# Editing a minibinder against an archaeal nuclease domain protein

The target is an archaeal Phage-Barnase-EndoU-ColicinE5/D-RelE like nuclease 3 domain-containing protein.

Target sequence: MNKNSRKSERFTENSTKENLDFIFNDKLGRTLILPHERIKHIYKHPEMQNKLYLVEITIKETDFIEEDLNRSKIIYYYKYFKEYRRDVMVVVKINSHGKILTAYMVEK

Starting minibinder sequence: MLDRRVRAFLDRLRRRGRVDEVLSVTQLADNSYEAEIVDRRGRRYILTFTLDDDGNADVIRKRID

Predicted structure:
Amino acid sequence: MNKNSRKSERFTENSTKENLDFIFNDKLGRTLILPHERIKHIYKHPEMQNKLYLVEITIKETDFIEEDLNRSKIIYYYKYFKEYRRDVMVVVKINSHGKILTAYMVEK
Amino acid sequence: MLDRRVRAFLDRLRRRGRVDEVLSVTQLADNSYEAEIVDRRGRRYILTFTLDDDGNADVIRKRID
Repeated sequence: MNKNSRKSERFTENSTKENLDFIFNDKLGRTLILPHERIKHIYKHPEMQNKLYLVEITIKETDFIEEDLNRSKIIYYYKYFKEYRRDVMVVVKINSHGKILTAYMVEK
Repeated sequence: MLDRRVRAFLDRLRRRGRVDEVLSVTQLADNSYEAEIVDRRGRRYILTFTLDDDGNADVIRKRID
């Protein structure tokens, strides 16, 4: 099964997909949730418009995770994208599972 | 001094612009390592990483300066 495309895996066929949270698993098996209301936050970054697939790739194929020095419940997932010459950084708050707060592109 | 996989991994990080200088490397456990590094902007990090038999890595980075 090709997890990157996810076309063979379907939620129910009802129309609520656009109102649902997205769920991803990172390389270490941690469940991350992207709440629907956070999509607007990601899209406030112009370079991220219509690019949620980059968030999924960053989580599933992370180059590294960075721990925040001052905020013990915040971690960052980074992956470099050659076509953009930038890292995508996904900001996650950790409780029992991870909540994606936002994502945007940063210089390496 | 260390396993060829570790040297290859750190060299990959140099080539990919993630590391400029490696200050130290310590093996923490079987296949688990800690390295202090400086990146190209002079920032200092501790990298904690595991390597599998194929050389794939899981890396956690923490800034220390």

Every structure and outcome here comes from a prediction of the interface, and none was measured in a lab.

## Strand 4 and the binder's loops

Round 1 made the edit R63M in the binder's strand 4, and it scored below the starting design. The arginine had only grazed the target's L69, and methionine did the same. The edit removed a positive charge, but the contacts did not explain the predicted loss.

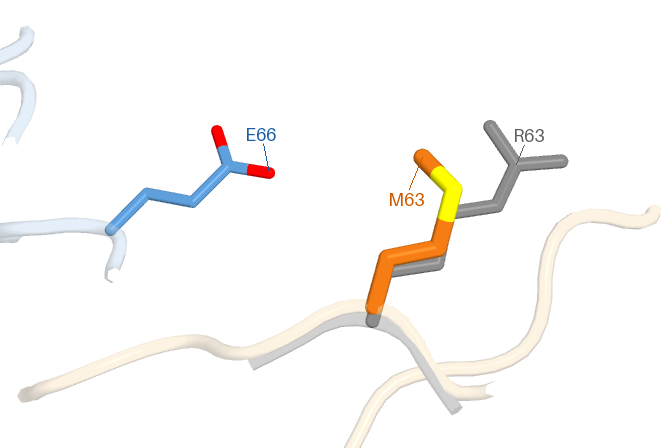
R63M near the target's E66, with the old side chain in gray, the new one in orange and target residues in blue. These views use one predicted model apiece and draw its polar contacts as dashes; the text counts only contacts that most of the models share.

In round 2, the loop edit R18Y gave a far poorer predicted binder. The binder's R18 had formed salt bridges with the target's D63 and D87 while resting against F64 and K108. With tyrosine, the complex could not be modelled reliably. Neutral tyrosine cannot make salt bridges, and in this sequence apparently nothing made up for their loss.

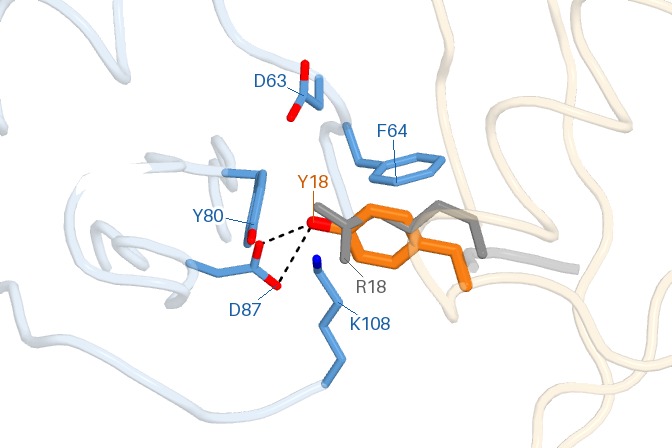
R18Y with the target's D63, F64, Y80, D87 and K108.

Round 3 tried R41Q in another binder loop, an edit expected to reduce affinity. Arginine had brushed the target's E107 and K108, whereas the shorter glutamine brushed only K108. Such faint contacts offered little explanation for the drop.

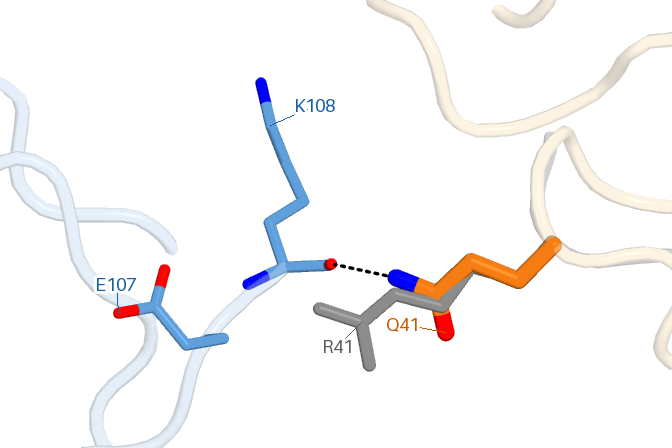
R41Q beside the target's E107 and K108.

R41H, in round 4, scored about level with the starting design and was not kept. In place of arginine's light touch, histidine made a hydrogen bond to the backbone of the target's K108, and the binder's R40 gained one too. New hydrogen bonds do not always improve a prediction, perhaps because exposed polar groups must give up water to form them.

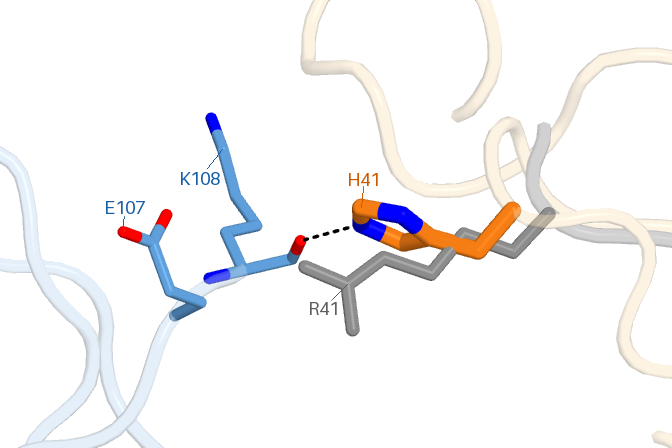
R41H beside the target's E107 and K108.

Round 5 combined R18F, R41E and I60K, for a large predicted loss. No dependable binding mode emerged. The edits removed the binder's salt bridges to the target's D63 and D87, put an acid near its E107, and replaced the strand 4 isoleucine that had leaned on its E67. Their separate effects could not be told apart.

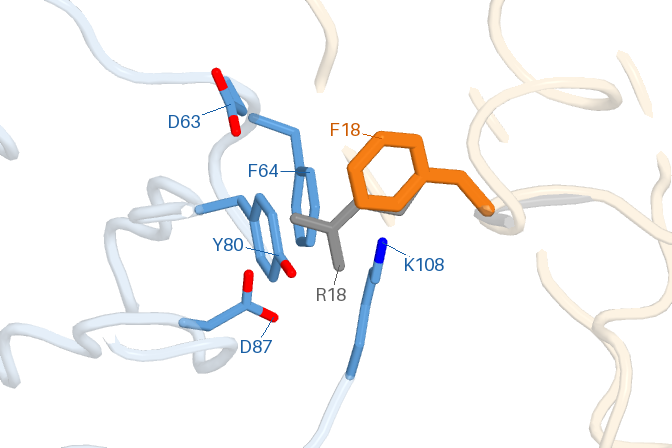
R18F laid onto the earlier design's pose, with the target's D63, F64, Y80, D87 and K108.

## The strand pairing and the region around helix 1

Round 6 introduced R61Q in strand 4 and scored far below the starting design. The binder's R61 had paired its backbone with the target's I65 and E67, while its side chain lay against F64 and E66 and formed a salt bridge with E66. The variant's placement was uncertain. Since glutamine can make the same backbone bonds, the arginine side chain was probably what the design missed.

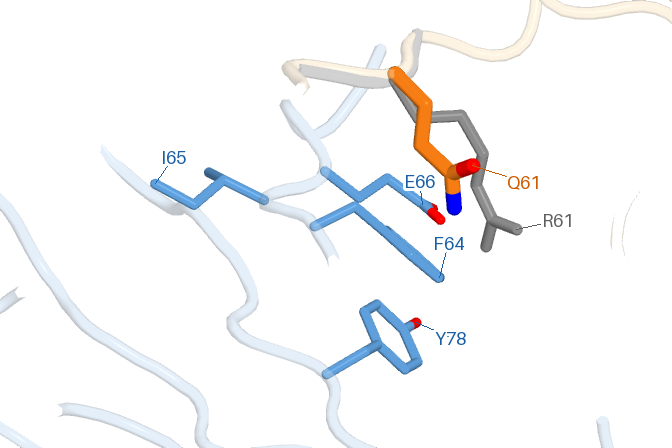
R61Q laid onto the earlier design's pose, with the target's F64, I65, E66 and Y78.

A large predicted loss followed R18W in round 7, and the binder could not be positioned with any certainty. Tryptophan offers a broad ring but no charge. On the starting design, that seemed a poor exchange for arginine's salt bridges to the target's D63 and D87.

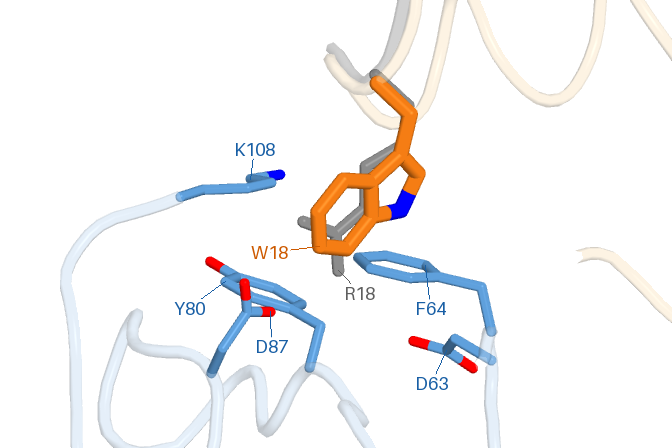
R18W laid onto the earlier design's pose, with the target's D63, F64, Y80, D87 and K108.

Round 8 applied R16S, R18Y and Y45W together, producing a much poorer predicted binder with no trustworthy complex. The binder's R16, in helix 1, had made a backbone hydrogen bond to the target's K108, and Y45, in strand 3, had skimmed the target's E66. R18Y alone had already scored far below the start, so this round showed only that the other two edits did not rescue it.

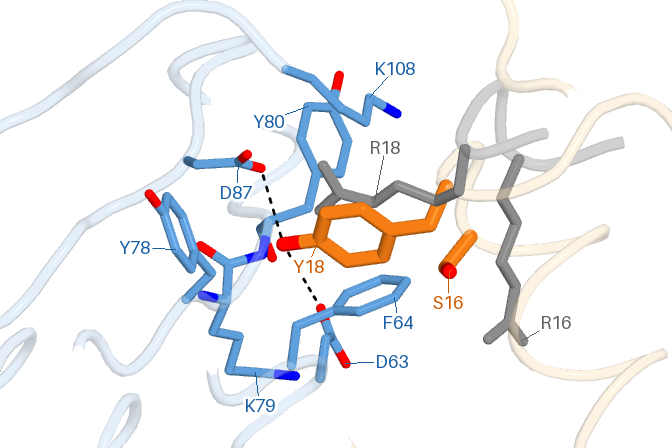
R18Y and R16S with the target's D63, F64, Y78, K79, Y80, D87 and K108.

In round 9, R18P was expected to reduce affinity sharply, and the model settled on no reliable arrangement. Proline has neither the reach nor the charge to engage the target's D63 and D87 as arginine had, and its rigid backbone may also have distorted the loop. The starting sequence remained the best design so far.

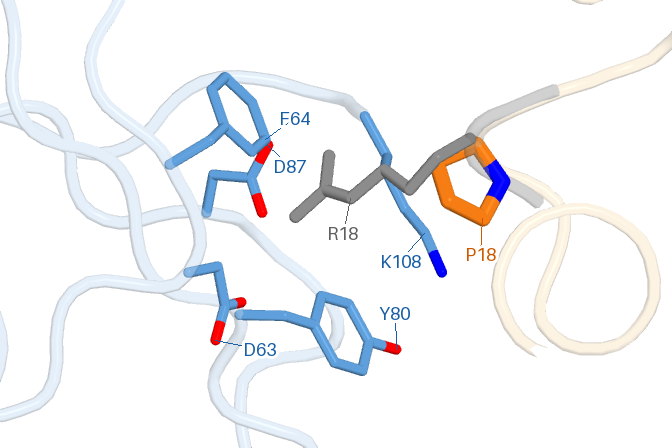
R18P laid onto the earlier design's pose, with the target's D63, F64, Y80, D87 and K108.

## The target's K27 loop and the patch around D63

Round 10 made D58N in strand 4, a predicted gain that was carried forward. The binder's aspartate had formed a salt bridge with the target's K27. Asparagine, similar in size but neutral, gave that up and settled against L28. A neutral amide may be easier to hold beside a leucine than a charged carboxylate is, so a salt bridge is not always the best use of a position.

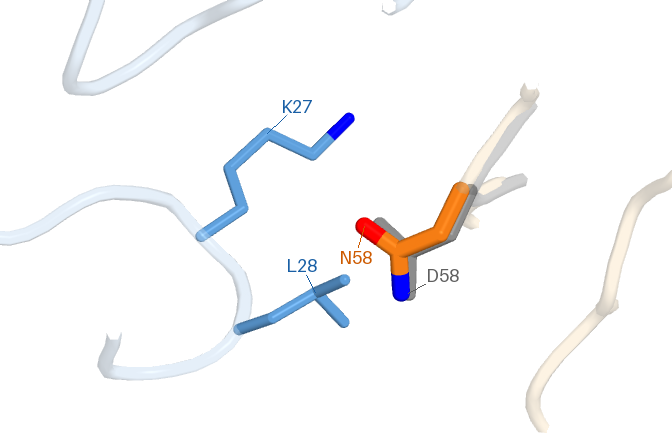
D58N with the target's K27 and L28.

Round 11 added L13F, R18Y and K62R, and the result scored far above the best design so far. All three edits were kept. In helix 1, the binder's L13 had made no lasting contact, but phenylalanine reached the target's D63 and F64. Y18 replaced arginine's salt bridges with hydrogen bonds to the target's D63, D87 and the backbone of Y80, and its ring lay against D63, F64 and D87. In strand 4, R62 kept lysine's contact and salt bridge with the target's E67 but no longer met L69. The binder's unedited R16 also gained a salt bridge with D63 and nestled against D63 and Y80.

The same R18Y edit had been a large predicted loss in round 2, so its effect evidently depended on the surrounding sequence. Plausibly F13 and Y18 formed an aromatic cluster around the target's F64 while R16 took over the charge pairing with D63. This round could not assign the gain to any one edit.

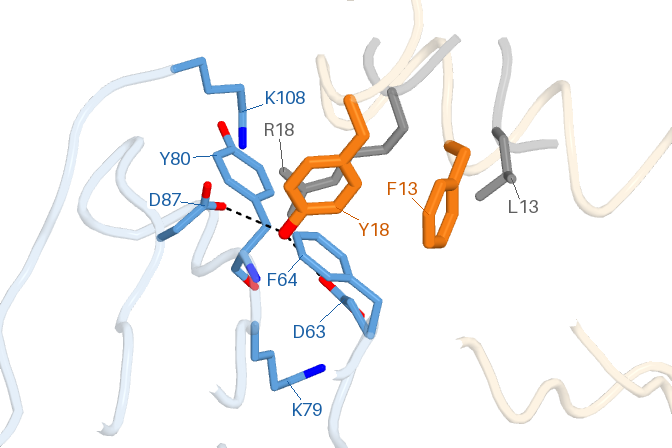
R18Y and L13F with the target's D63, F64, K79, Y80, D87 and K108.

## Side chains facing the target's acidic strand

Round 12 applied R61Q to the new best design so far, with a large predicted loss. Glutamine preserved the backbone pairing with the target's I65 and E67 and the contact with F64, but the salt bridge to E66 disappeared. Elsewhere, the binder's R16 and Y18 lost their close packing with the target's D63, and Y18 lost its hydrogen bond to Y80. The salt bridge may therefore have helped seat the neighbouring patch as well.

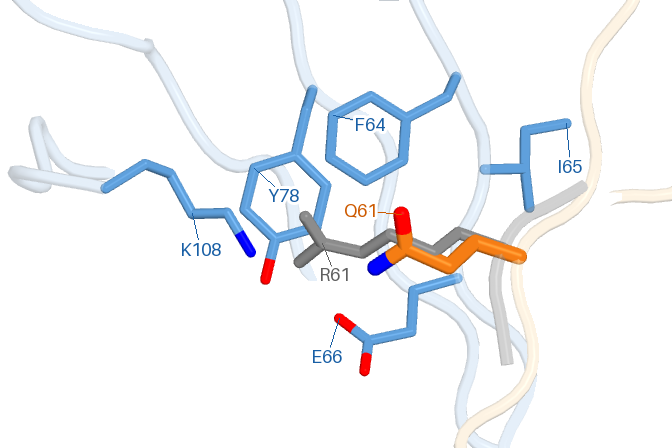
R61Q with the target's F64, I65, E66, Y78 and K108.

R61D, in round 13, was also a far poorer predicted binder, this time without a credible model of the complex. Aspartate would put a negative charge where arginine had paired with the target's E66. Together with the glutamine results, this suggested that the position needed a long, positive side chain.

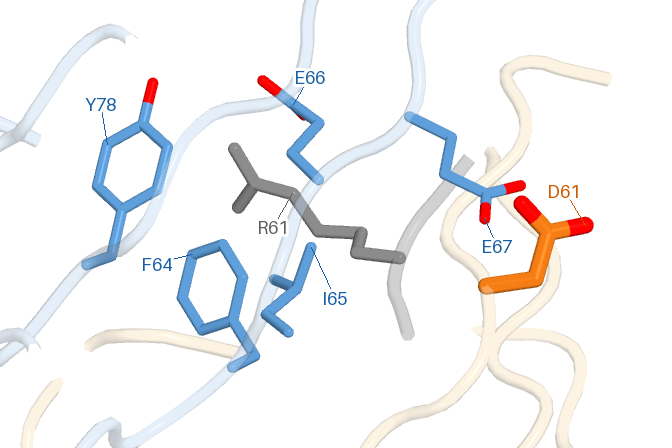
R61D laid onto the earlier design's pose, with the target's F64, I65, E66, E67 and Y78.

Round 14 grouped Y18Q, R40E and N58Q, and scored far below the best design so far. How the variant would sit was unclear. The edits removed the binder's ring from the target's D63, F64 and D87, reversed a loop charge at the fringe of K108, and lengthened the amide that had rested on L28. Any of them could have contributed.

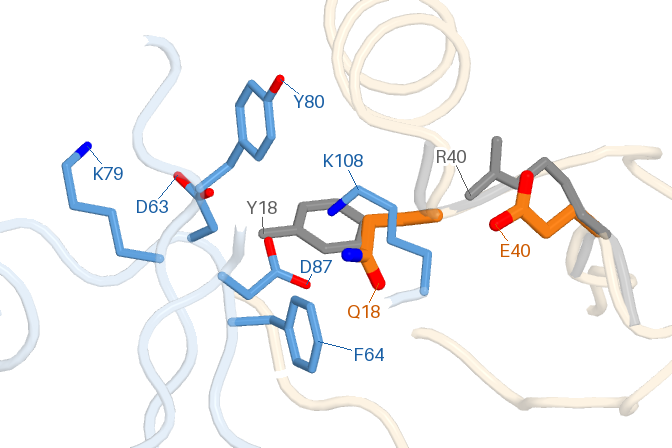
Y18Q and R40E laid onto the earlier design's pose, with the target's D63, F64, K79, Y80, D87 and K108.

## Helix 1, the adjoining loop and strand 3

In round 15, the helix 1 edit R16K was expected to enhance affinity and joined the best design so far. Lysine retained arginine's salt bridge with the target's D63, its packing against D63 and Y80, and its backbone hydrogen bond to K108. The only new feature was a nearby like charge, the target's K79, which would normally be unfavorable. The contacts thus left the gain unexplained.

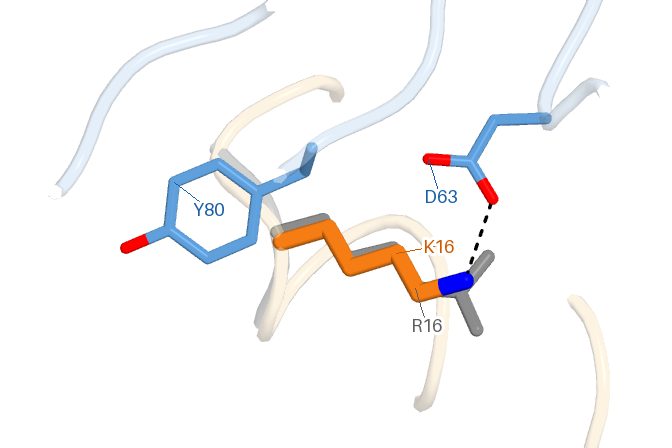
R16K with the target's D63 and Y80.

Round 16 tested Y18F, which left predicted affinity essentially unchanged, and tyrosine stayed. Without the hydroxyl, the binder lost its hydrogen bonds from this position to the target's D63, D87 and Y80. The phenylalanine ring still fitted against all of these and F64, suggesting that the ring mattered more than the hydrogen bonds in this design.

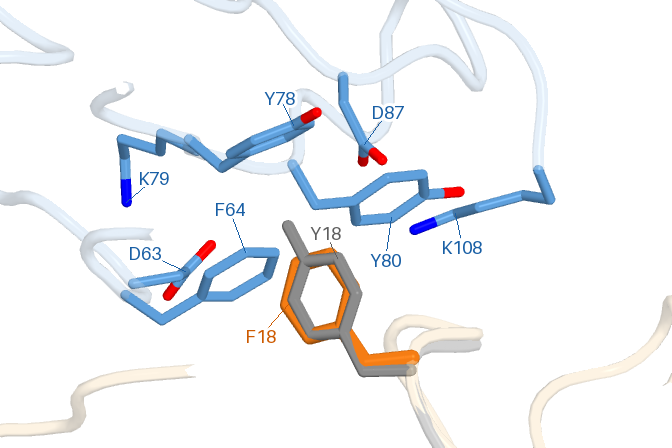
Y18F with the target's D63, F64, Y78, K79, Y80, D87 and K108.

With Y18V in round 17 came a large predicted loss. Valine reached only the target's F64, leaving behind tyrosine's contacts with D63, Y80 and D87. Since phenylalanine had been tolerated, hydrophobic character alone appeared insufficient, and the site probably needed the length and flat face of a ring.

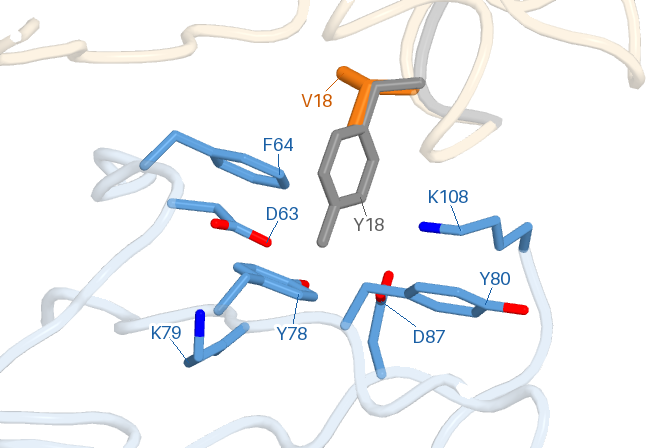
Y18V with the target's D63, F64, Y78, K79, Y80, D87 and K108.

Round 18 made F13Q in helix 1, and it scored well below the best design so far, by a wide margin. Phenylalanine had covered the target's D63 and F64, whereas glutamine held no stable contact. The binder's K16 also ceased to lie near the target's K79, but easing that repulsion did not compensate. This single edit supported the idea that F13 was an important part of the aromatic cluster.

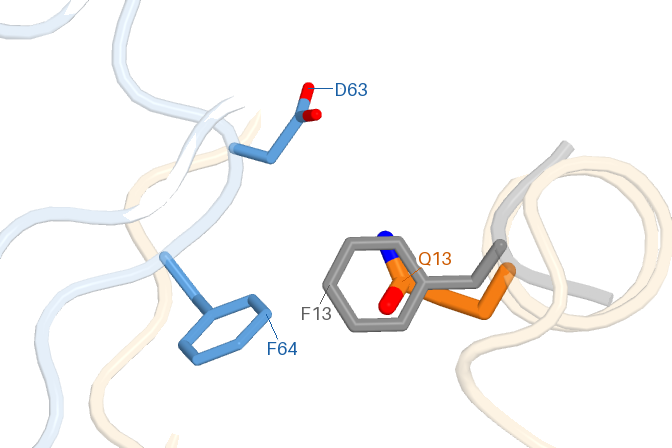
F13Q with the target's D63 and F64.

Round 19 placed Y45R in strand 3 and yielded a much poorer predicted binder. Tyrosine and arginine each made only glancing contact with the target's E66, and the new positive charge formed no salt bridge. The contacts did not account for the loss, though the tyrosine may have supported the binder's own fold.

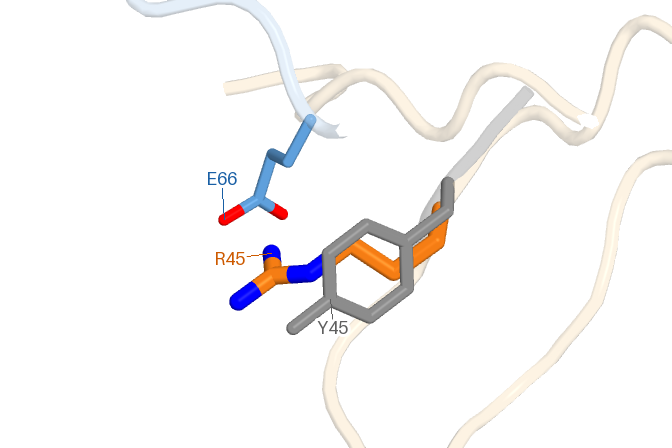
Y45R near the target's E66.

## What this target wants from a binder

The best design overall came from round 15 and carried L13F, R16K, R18Y, D58N and K62R. It scored far above the start, and its interface was predicted with confidence.

Final sequence: MLDRRVRAFLDRFRRKGYVDEVLSVTQLADNSYEAEIVDRRGRRYILTFTLDDDGNANVIRRRID

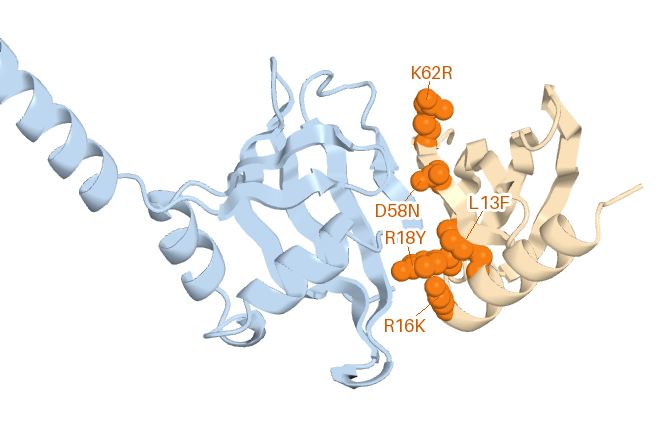
The whole final complex, with the target in pale blue, the binder in pale orange and the side chains that differ from the start as orange spheres.

The predictions favored a binder strand that paired with the target's strand, with the binder's V59 and R61 making backbone hydrogen bonds to the target's I65 and E67. Arginine at binder position 61, bridging to the target's E66, was strongly preferred over glutamine or aspartate. The binder's I60 and a positive residue at 62 met the target's E67, although neither position was tested alone. At 58, neutral asparagine against the target's L28 was preferred to an aspartate paired with K27.

Beside that strand, the predictions favored aromatic rings around the target's D63 and F64: phenylalanine at binder position 13, and tyrosine or phenylalanine at 18. Position 16 supplied a positive charge for the target's D63, with lysine preferred to arginine. At the margins, arginine or histidine suited binder position 41 better than glutamine, and R63 and Y45 were better left in place than changed to methionine and arginine, respectively.

The changes to avoid, by these predictions, were removing the positive charge at 61, putting glutamine at 13, and putting valine or proline at 18. Replacing R18 with a ring was also disfavored in the starting sequence, and scored well only in designs that carried N58, F13 and R62.